# Reading a Leucine-Rich Loop Against a Thioredoxin-Like Target

## The chemical problem

The target was a thioredoxin-like fold domain-containing protein from Pogseptimavirus VspSw1. The site combined three kinds of surface. A strand, A64 to V67, offered small and greasy side chains along with backbone groups that could hydrogen-bond. Beside it lay the loop residues G47, V48, V49 and P62, and at the other side were helix residues with polar or acidic side chains, N71 and E76. A binder had to cover the greasy part without ignoring the polar rim.

Target sequence: MKIYLFSSNGCYPCEKAQDVVSKILKENPLIDIIKVTRPDPLFASYGVVMVPTLLIDPGDKPGAALVGVSNITKVEVEGLLRDFGFLQ

The binder was a nanobody, and its CDR3 did most of the work.

Starting design: QVQLVESGGGLVQAGGSLRLSCAASRSDVTLLRVGWYRQAPGKQRELVADIMLDGRTGYADSVKGRFTIARDNAKNTAYLQMNSLKPEDTAVYYCNALVDAGILLLLWGQGTQVTVSS

Modelled complex:
Amino acid sequence: MKIYLFSSNGCYPCEKAQDVVSKILKENPLIDIIKVTRPDPLFASYGVVMVPTLLIDPGDKPGAALVGVSNITKVEVEGLLRDFGFLQ
Amino acid sequence: QVQLVESGGGLVQAGGSLRLSCAASRSDVTLLRVGWYRQAPGKQRELVADIMLDGRTGYADSVKGRFTIARDNAKNTAYLQMNSLKPEDTAVYYCNALVDAGILLLLWGQGTQVTVSS
Repeated sequence: MKIYLFSSNGCYPCEKAQDVVSKILKENPLIDIIKVTRPDPLFASYGVVMVPTLLIDPGDKPGAALVGVSNITKVEVEGLLRDFGFLQ
Repeated sequence: QVQLVESGGGLVQAGGSLRLSCAASRSDVTLLRVGWYRQAPGKQRELVADIMLDGRTGYADSVKGRFTIARDNAKNTAYLQMNSLKPEDTAVYYCNALVDAGILLLLWGQGTQVTVSS
């Protein structure tokens, strides 16, 4: 299972998304979110065009991602984590 | 929860045809861009074809003239017609879609195996 935050250097919306991620990681120390910064072949591998994108790849079933800083909120990210069984 | 549901994979002899389908599990969402990707063992996932909401399409060079992507927006479904199949087309095929469900989501299907025997 992999969770990625797709990002770019010099991207203020990505910094805002990172702030959300950092708060979630502080509250949930068993969760790991891997930052992926342009350029990286993982962008093409996952079909990620826009940053920030927060993507969950469970490995054994279809993944999902939140696209854009307006959708990468604590509520939405926690909801997605619950959908995949990582939060109650 | 919205899921993408793929169907239409299978085993086929070289020269044969298959039609893959990708449908949203709910009718109250909009599929924006839909793409078909494939991944052969030991290789990176690669884009095969995509289609925009307005019907514009793109194809990988390796499938041009053999594969056709289409969409039926009334059914929230995209199709990949694969003709003149070759053993090199053997892979797991994945549907990927940007979906407007009130929030903007990128979703992946579970994958469907396509095996082309010589």

In the starting model, the backbones of the binder's L104 and L106 hydrogen-bonded with the backbones of the target's V67 and A65. The side chains of L98 and L104 lay against V67, L106 against V48 and A65, L107 against A64, and I103 against E76. From the framework, Y37 met G47, W108 met Y46 and Q110 met P62. The structures were all modelled, and each effect on binding reported below comes from a computed interface score, not from a laboratory measurement.

## The CDR3 strand

Round one made three edits in CDR3: L98G, L106Y and L107E. The variant was much less likely to bind, by the model, and the starting design remained the baseline. The three leucines had covered V67, V48, A65 and A64 on the target; the model could not place their replacements with confidence. A likely reason is that E107 brought charge to a greasy patch, though the edits came together and the blame cannot be divided.

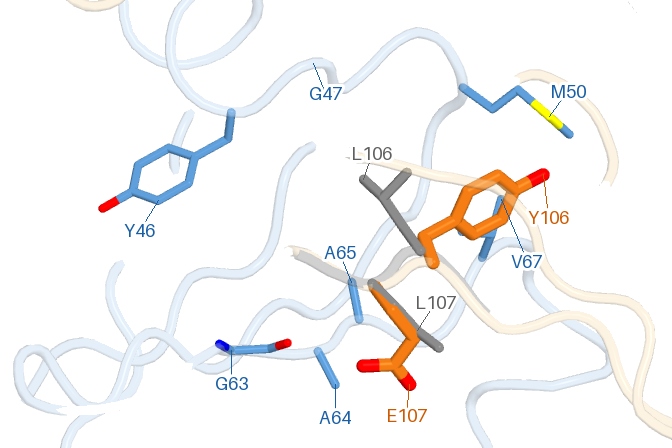
Close-up of L106Y and L107E, with the variant laid onto the earlier design's pose: old side chains gray, new ones orange, and target residues, including Y46, A64, A65 and V67, blue. Dashes in these pictures mark polar contacts in a single prediction; the text goes by what most predictions agree on, which may be fewer bonds.

Round two tested I103Y, L106Y and L107W, all in CDR3. By the model, this triple was again much less likely to bind, so the baseline stood. I103 had rested on the target's E76, L106 on V48 and A65, and L107 on A64, and none of the new aromatic side chains received a trustworthy position. Perhaps the added bulk did not fit, but no single edit was isolated.

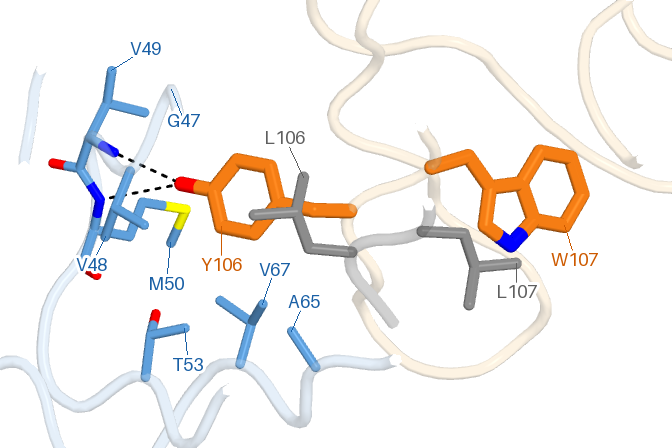
Close-up of L106Y and L107W near the target's G47, V48, A65 and V67.

Round three changed one CDR3 residue, L105R. The model made the variant much less likely to bind, and the baseline was kept. L105 had made only light contact with the target's A65, L66 and V67, so its contacts alone do not explain so large a drop. The placement of R105 was uncertain; a positive charge beside greasy side chains is a plausible cause.

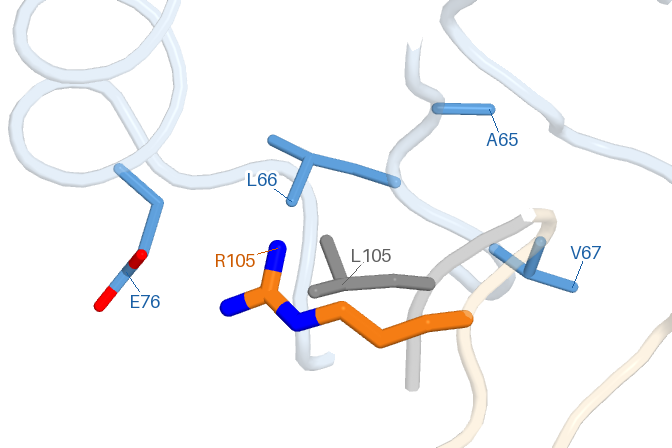
Close-up of L105R near the target's A65, L66, V67 and E76.

## CDR2 and the CDR3 core

Round four moved to CDR2 with R56S. The variant was about as likely to bind as before, by the model, and the baseline did not change. Neither R56 nor S56 held a steady contact with the target, which fits the lack of effect: a charge was removed where it was touching nothing.

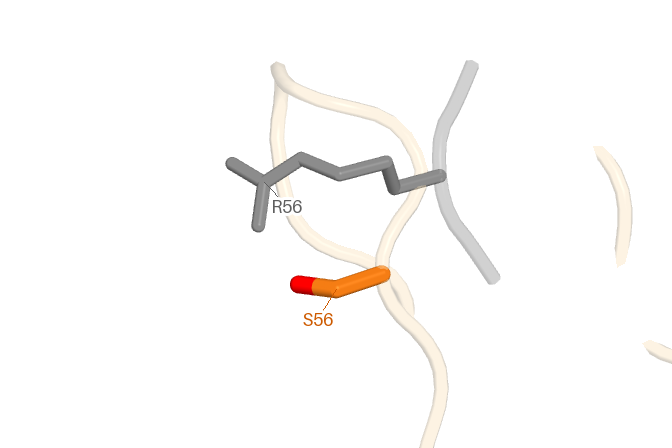
Close-up of R56S, where no target residue is close enough to be drawn.

Round five paired L104F with L107I in CDR3. Together they left the design much less likely to bind, by the model, and it was not adopted. L104 had covered the target's V67 while its backbone bonded to the same residue, and L107 had covered A64. Neither new side chain was placed reliably. Both edits kept the surface greasy, so shape or size may have mattered more than polarity.

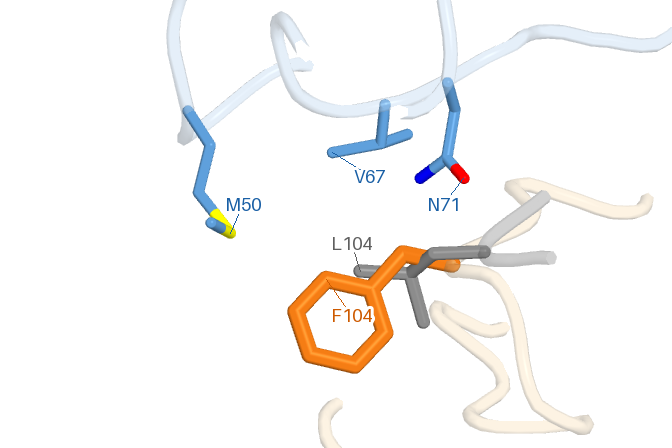
Close-up of L104F near the target's M50, V67 and N71.

## The CDR3 residue facing the helix

Round six shortened a single CDR3 side chain with I103A. That alone made the design much less likely to bind, by the model, and the baseline stayed put. I103 had rested on the target's E76, while A103 had no dependable position. Alanine is probably too small to cover the same surface.

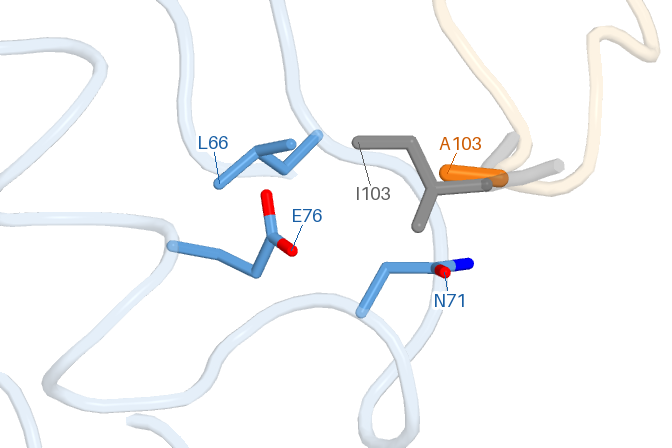
Close-up of I103A near the target's L66, N71 and E76.

Round seven combined T30I in CDR1, R56S in CDR2 and I103V in CDR3. This variant was more likely to bind, by the model, and became the new baseline with all three edits. V103 touched both N71 and E76 on the target, where I103 had touched only E76, and the backbone of L104 gained a hydrogen bond to N71. Residues 30 and 56 made no steady contact before or after. R56S had been neutral alone, so T30I, I103V or the combination probably mattered, but the round cannot say which.

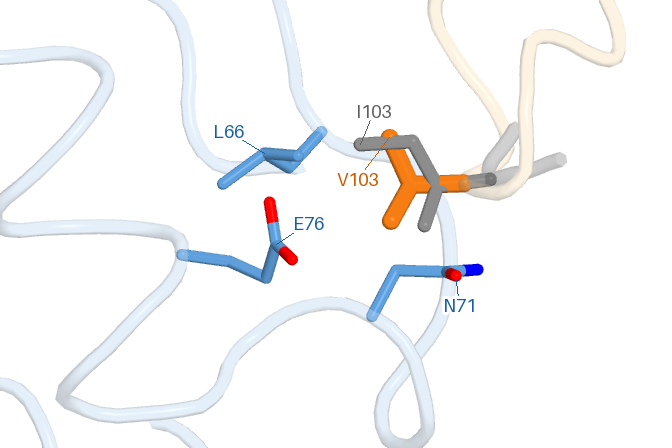
Close-up of I103V near the target's L66, N71 and E76.

Round eight edited two neighbors in CDR3, L104F and L105I. The model judged the pair much less likely to bind, and the baseline held. L104 had been anchored at the target's V67 and N71, and L105 had lain against L66; the new side chains could not be positioned with confidence. The larger ring of F104 is a possible culprit, though I105 changed at the same time.

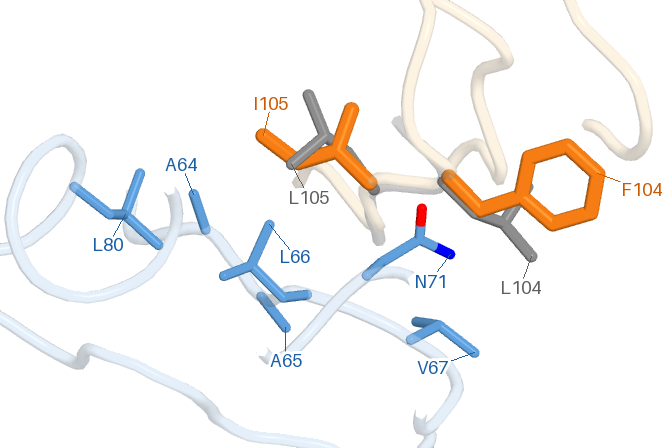
Close-up of L104F and L105I near the target's A65, L66, V67 and N71.

## Positions away from the contact surface

Round nine joined M52E in CDR2 with N96S in CDR3. The result was more likely to bind, by the model, and both edits were carried forward into a new baseline. Neither residue held a steady contact with the target before or after. The contacts therefore do not explain the gain, and the two edits cannot be separated.

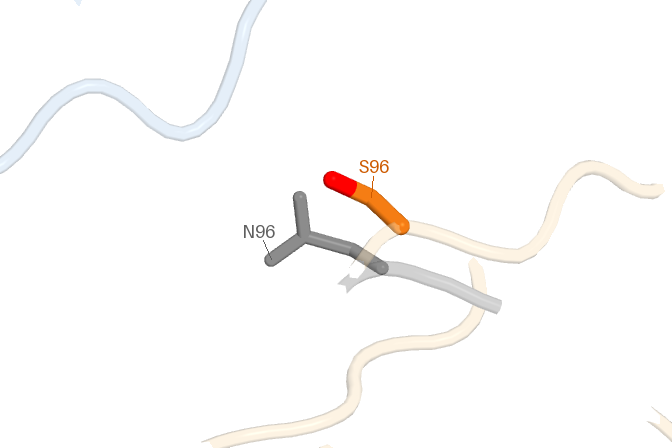
Close-up of N96S, where no target residue is close enough to be drawn.

## CDR3 against V48, L66 and V67

Round ten introduced L98V, L104N and L106R. With these edits the design was much less likely to bind, by the model, and the baseline survived. L98 and L104 had covered the target's V67, and L106 had covered V48, with the backbones of L104 and L106 bonded to V67 and A65. The new positions were all uncertain. N104 and R106 put polar and charged groups against greasy surface, a reasonable explanation for the pair but not proof against either one.

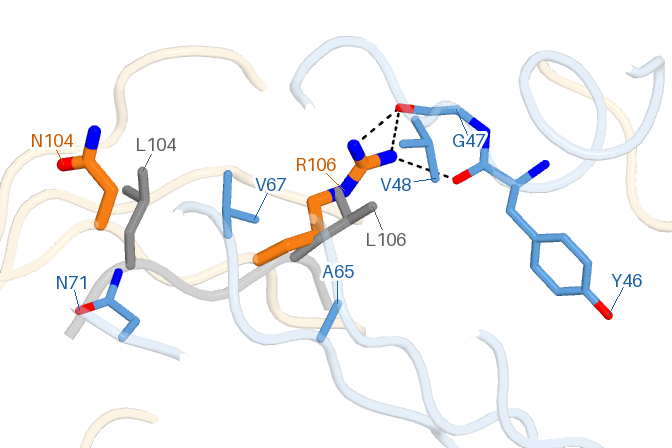
Close-up of L104N and L106R near the target's V48, A65, V67 and N71.

Round eleven made one CDR3 edit, L105F. By the model, the variant was more likely to bind, and it became the baseline. L105 had only grazed the target's A65, L66 and V67, whereas F105 settled against L66. The larger aromatic side chain probably covered that greasy residue better, and here the gain belongs to a single edit.

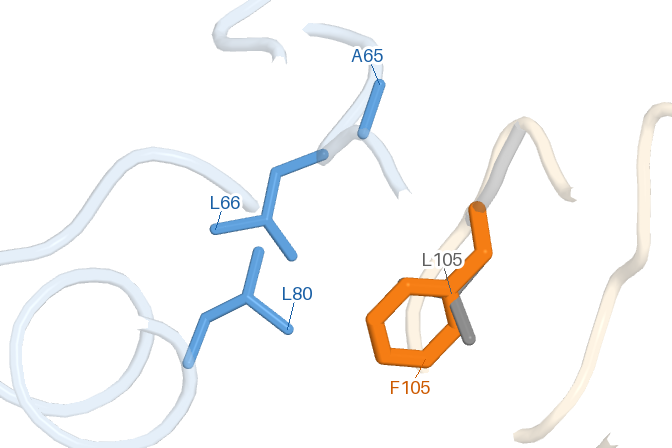
Close-up of L105F near the target's A65, L66 and L80.

Round twelve brought L98I, V103Q and F105K together in CDR3. The trio was much less likely to bind, by the model, and was set aside. In the baseline, L98 lay against the target's V67, V103 against N71 and F105 against L66; no replacement was placed dependably. K105 set a charge where a greasy ring had been, which may have contributed, as may the other two edits.

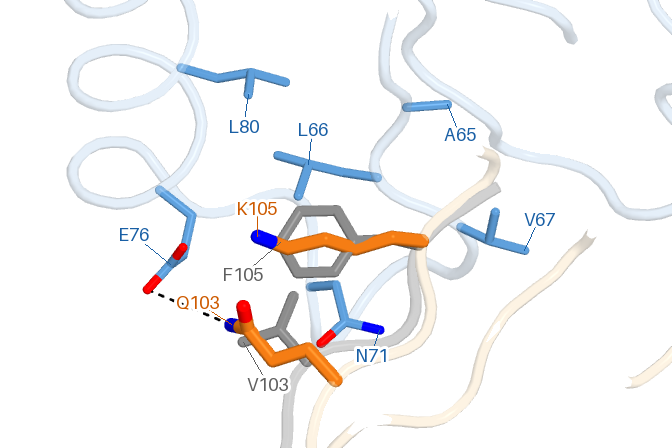
Close-up of V103Q and F105K near the target's L66, V67, N71 and E76.

Round thirteen tried F105P in CDR3. It made the design much less likely to bind, by the model, leaving the baseline as it was. F105 had covered the target's L66, and P105 had no reliable pose. Proline lacks the aromatic ring and also stiffens the backbone, and either property could have hurt.

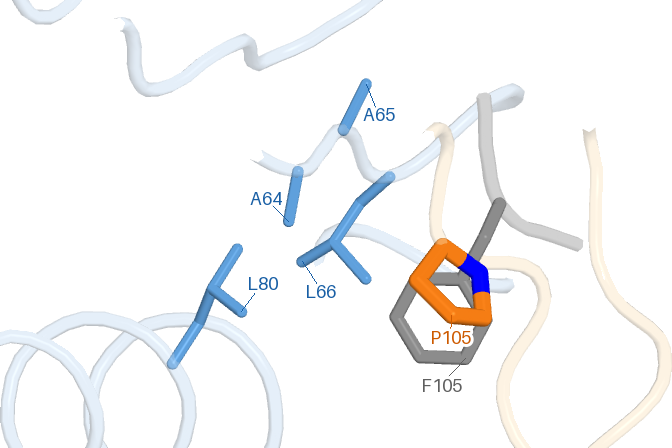
Close-up of F105P near the target's A64, A65, L66 and L80.

Round fourteen paired V103T with L106S in CDR3. The variant was much less likely to bind, by the model, and the baseline was retained. V103 had touched the target's N71, and L106 had covered V48 while its backbone bonded to A65. Both replacements were poorly resolved. Each swapped a greasy side chain for a polar one, which may be the common fault, though their shares are unknown.

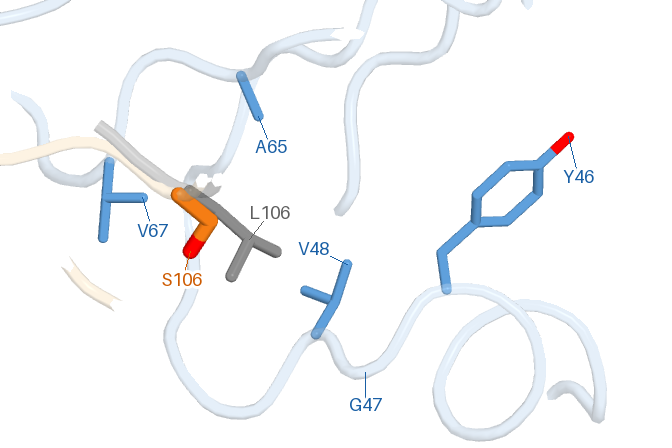
Close-up of L106S, with the variant laid onto the earlier design's pose, near the target's Y46, V48, A65 and V67.

## CDR1 and the CDR3 anchor

Round fifteen turned to CDR1 with R33Q. The variant was less likely to bind, by the model, a plain drop but not a large one, and the baseline was kept. R33 had lightly touched the target's G47 and V49, and Q33 made no steady contact. Glutamine is shorter and uncharged, so it probably could not keep up even that slight touch.

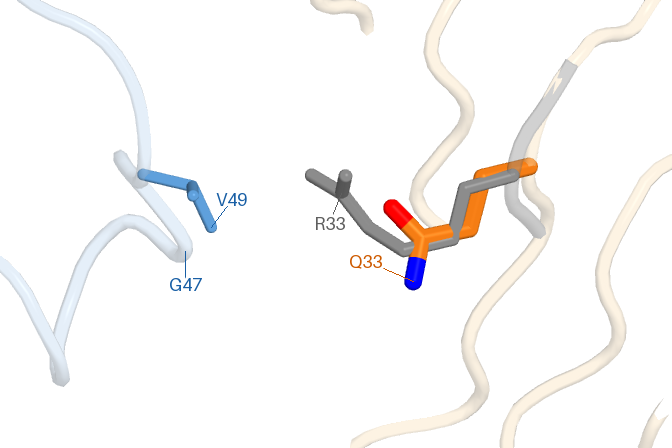
Close-up of R33Q near the target's G47 and V49.

Round sixteen tested L104Y alone in CDR3. It left the design much less likely to bind, by the model, and the baseline stood. L104 had covered the target's V67 and bonded to it through the backbone; Y104 could not be placed with confidence. Tyrosine's extra size and polar hydroxyl are both plausible obstacles.

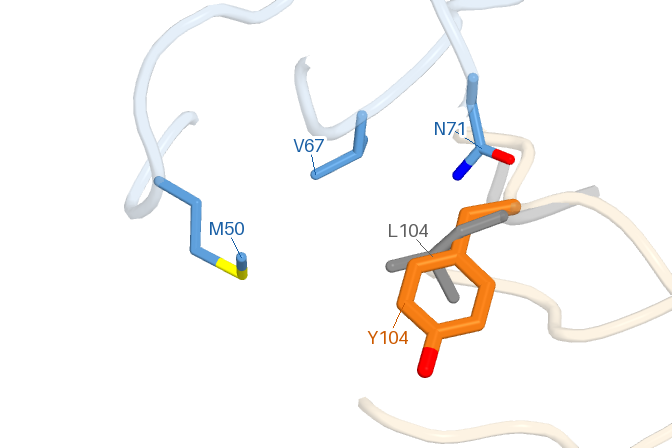
Close-up of L104Y near the target's M50, V67 and N71.

Round seventeen combined S56G in CDR2 with V103L and F105L in CDR3. The variant was about as likely to bind as the baseline, by the model, and did not replace it. L103 reached L66, N71 and E76 on the target, where V103 had touched only N71, while L105 returned to light contact in place of F105's hold on L66. The wider reach of L103 may have offset that loss, but the edits were not tested apart.

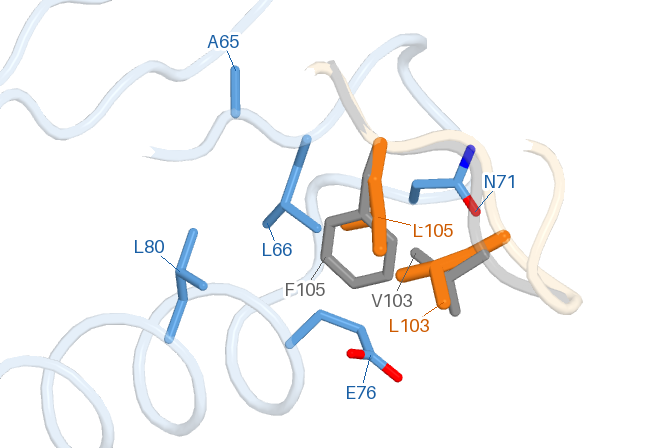
Close-up of V103L and F105L near the target's L66, N71 and E76.

## What this target wants from a binder

The best design was therefore the baseline set in round eleven, carrying T30I, M52E, R56S, N96S, I103V and L105F. It was much more likely to bind than the starting design, by the model, although its interface was predicted with only moderate confidence.

Final design: QVQLVESGGGLVQAGGSLRLSCAASRSDVILLRVGWYRQAPGKQRELVADIELDGSTGYADSVKGRFTIARDNAKNTAYLQMNSLKPEDTAVYYCSALVDAGVLFLLWGQGTQVTVSS

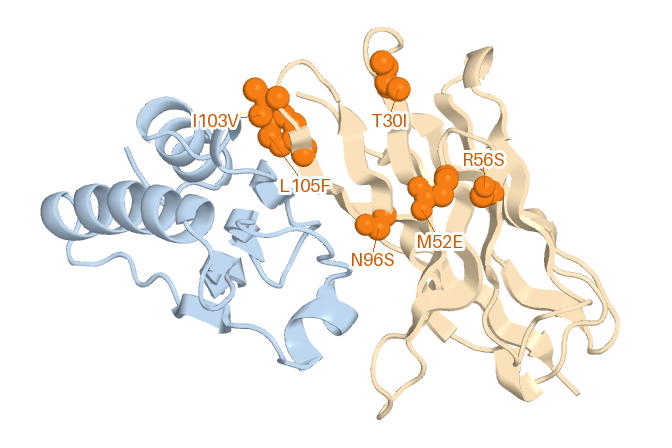
The whole final complex, with the target pale blue, the binder pale orange, and the side chains that differ from the start shown as orange spheres.

The predictions favor a greasy CDR3 strand laid along the target's A64 to V67. L104 is the clearest anchor: tyrosine alone failed there, and phenylalanine and asparagine failed in groups, so leucine is the side chain to keep. At position 105, phenylalanine against L66 is favored and leucine is tolerated, while arginine and proline each did badly alone. Lysine and isoleucine also fell in groups, which leaves their own effects open.

Position 103, facing N71 and E76, seems to want a mid-sized greasy side chain. Isoleucine, valine and leucine all appeared in workable designs, whereas alanine alone was too costly; tyrosine, glutamine and threonine failed only in company. L98, L106 and L107 are best left as leucine for now, since every group that changed them did much worse, though none was tested alone. Outside CDR3, R33 deserves keeping for its light touch near G47 and V49.

Position 56 appears free to vary. The edits at 30, 52 and 96 came with gains that contacts do not explain, so they are worth retaining in this design but not yet worth turning into rules. Above all, the predictions advise against putting charge at position 105, and caution against it elsewhere along the greasy strand.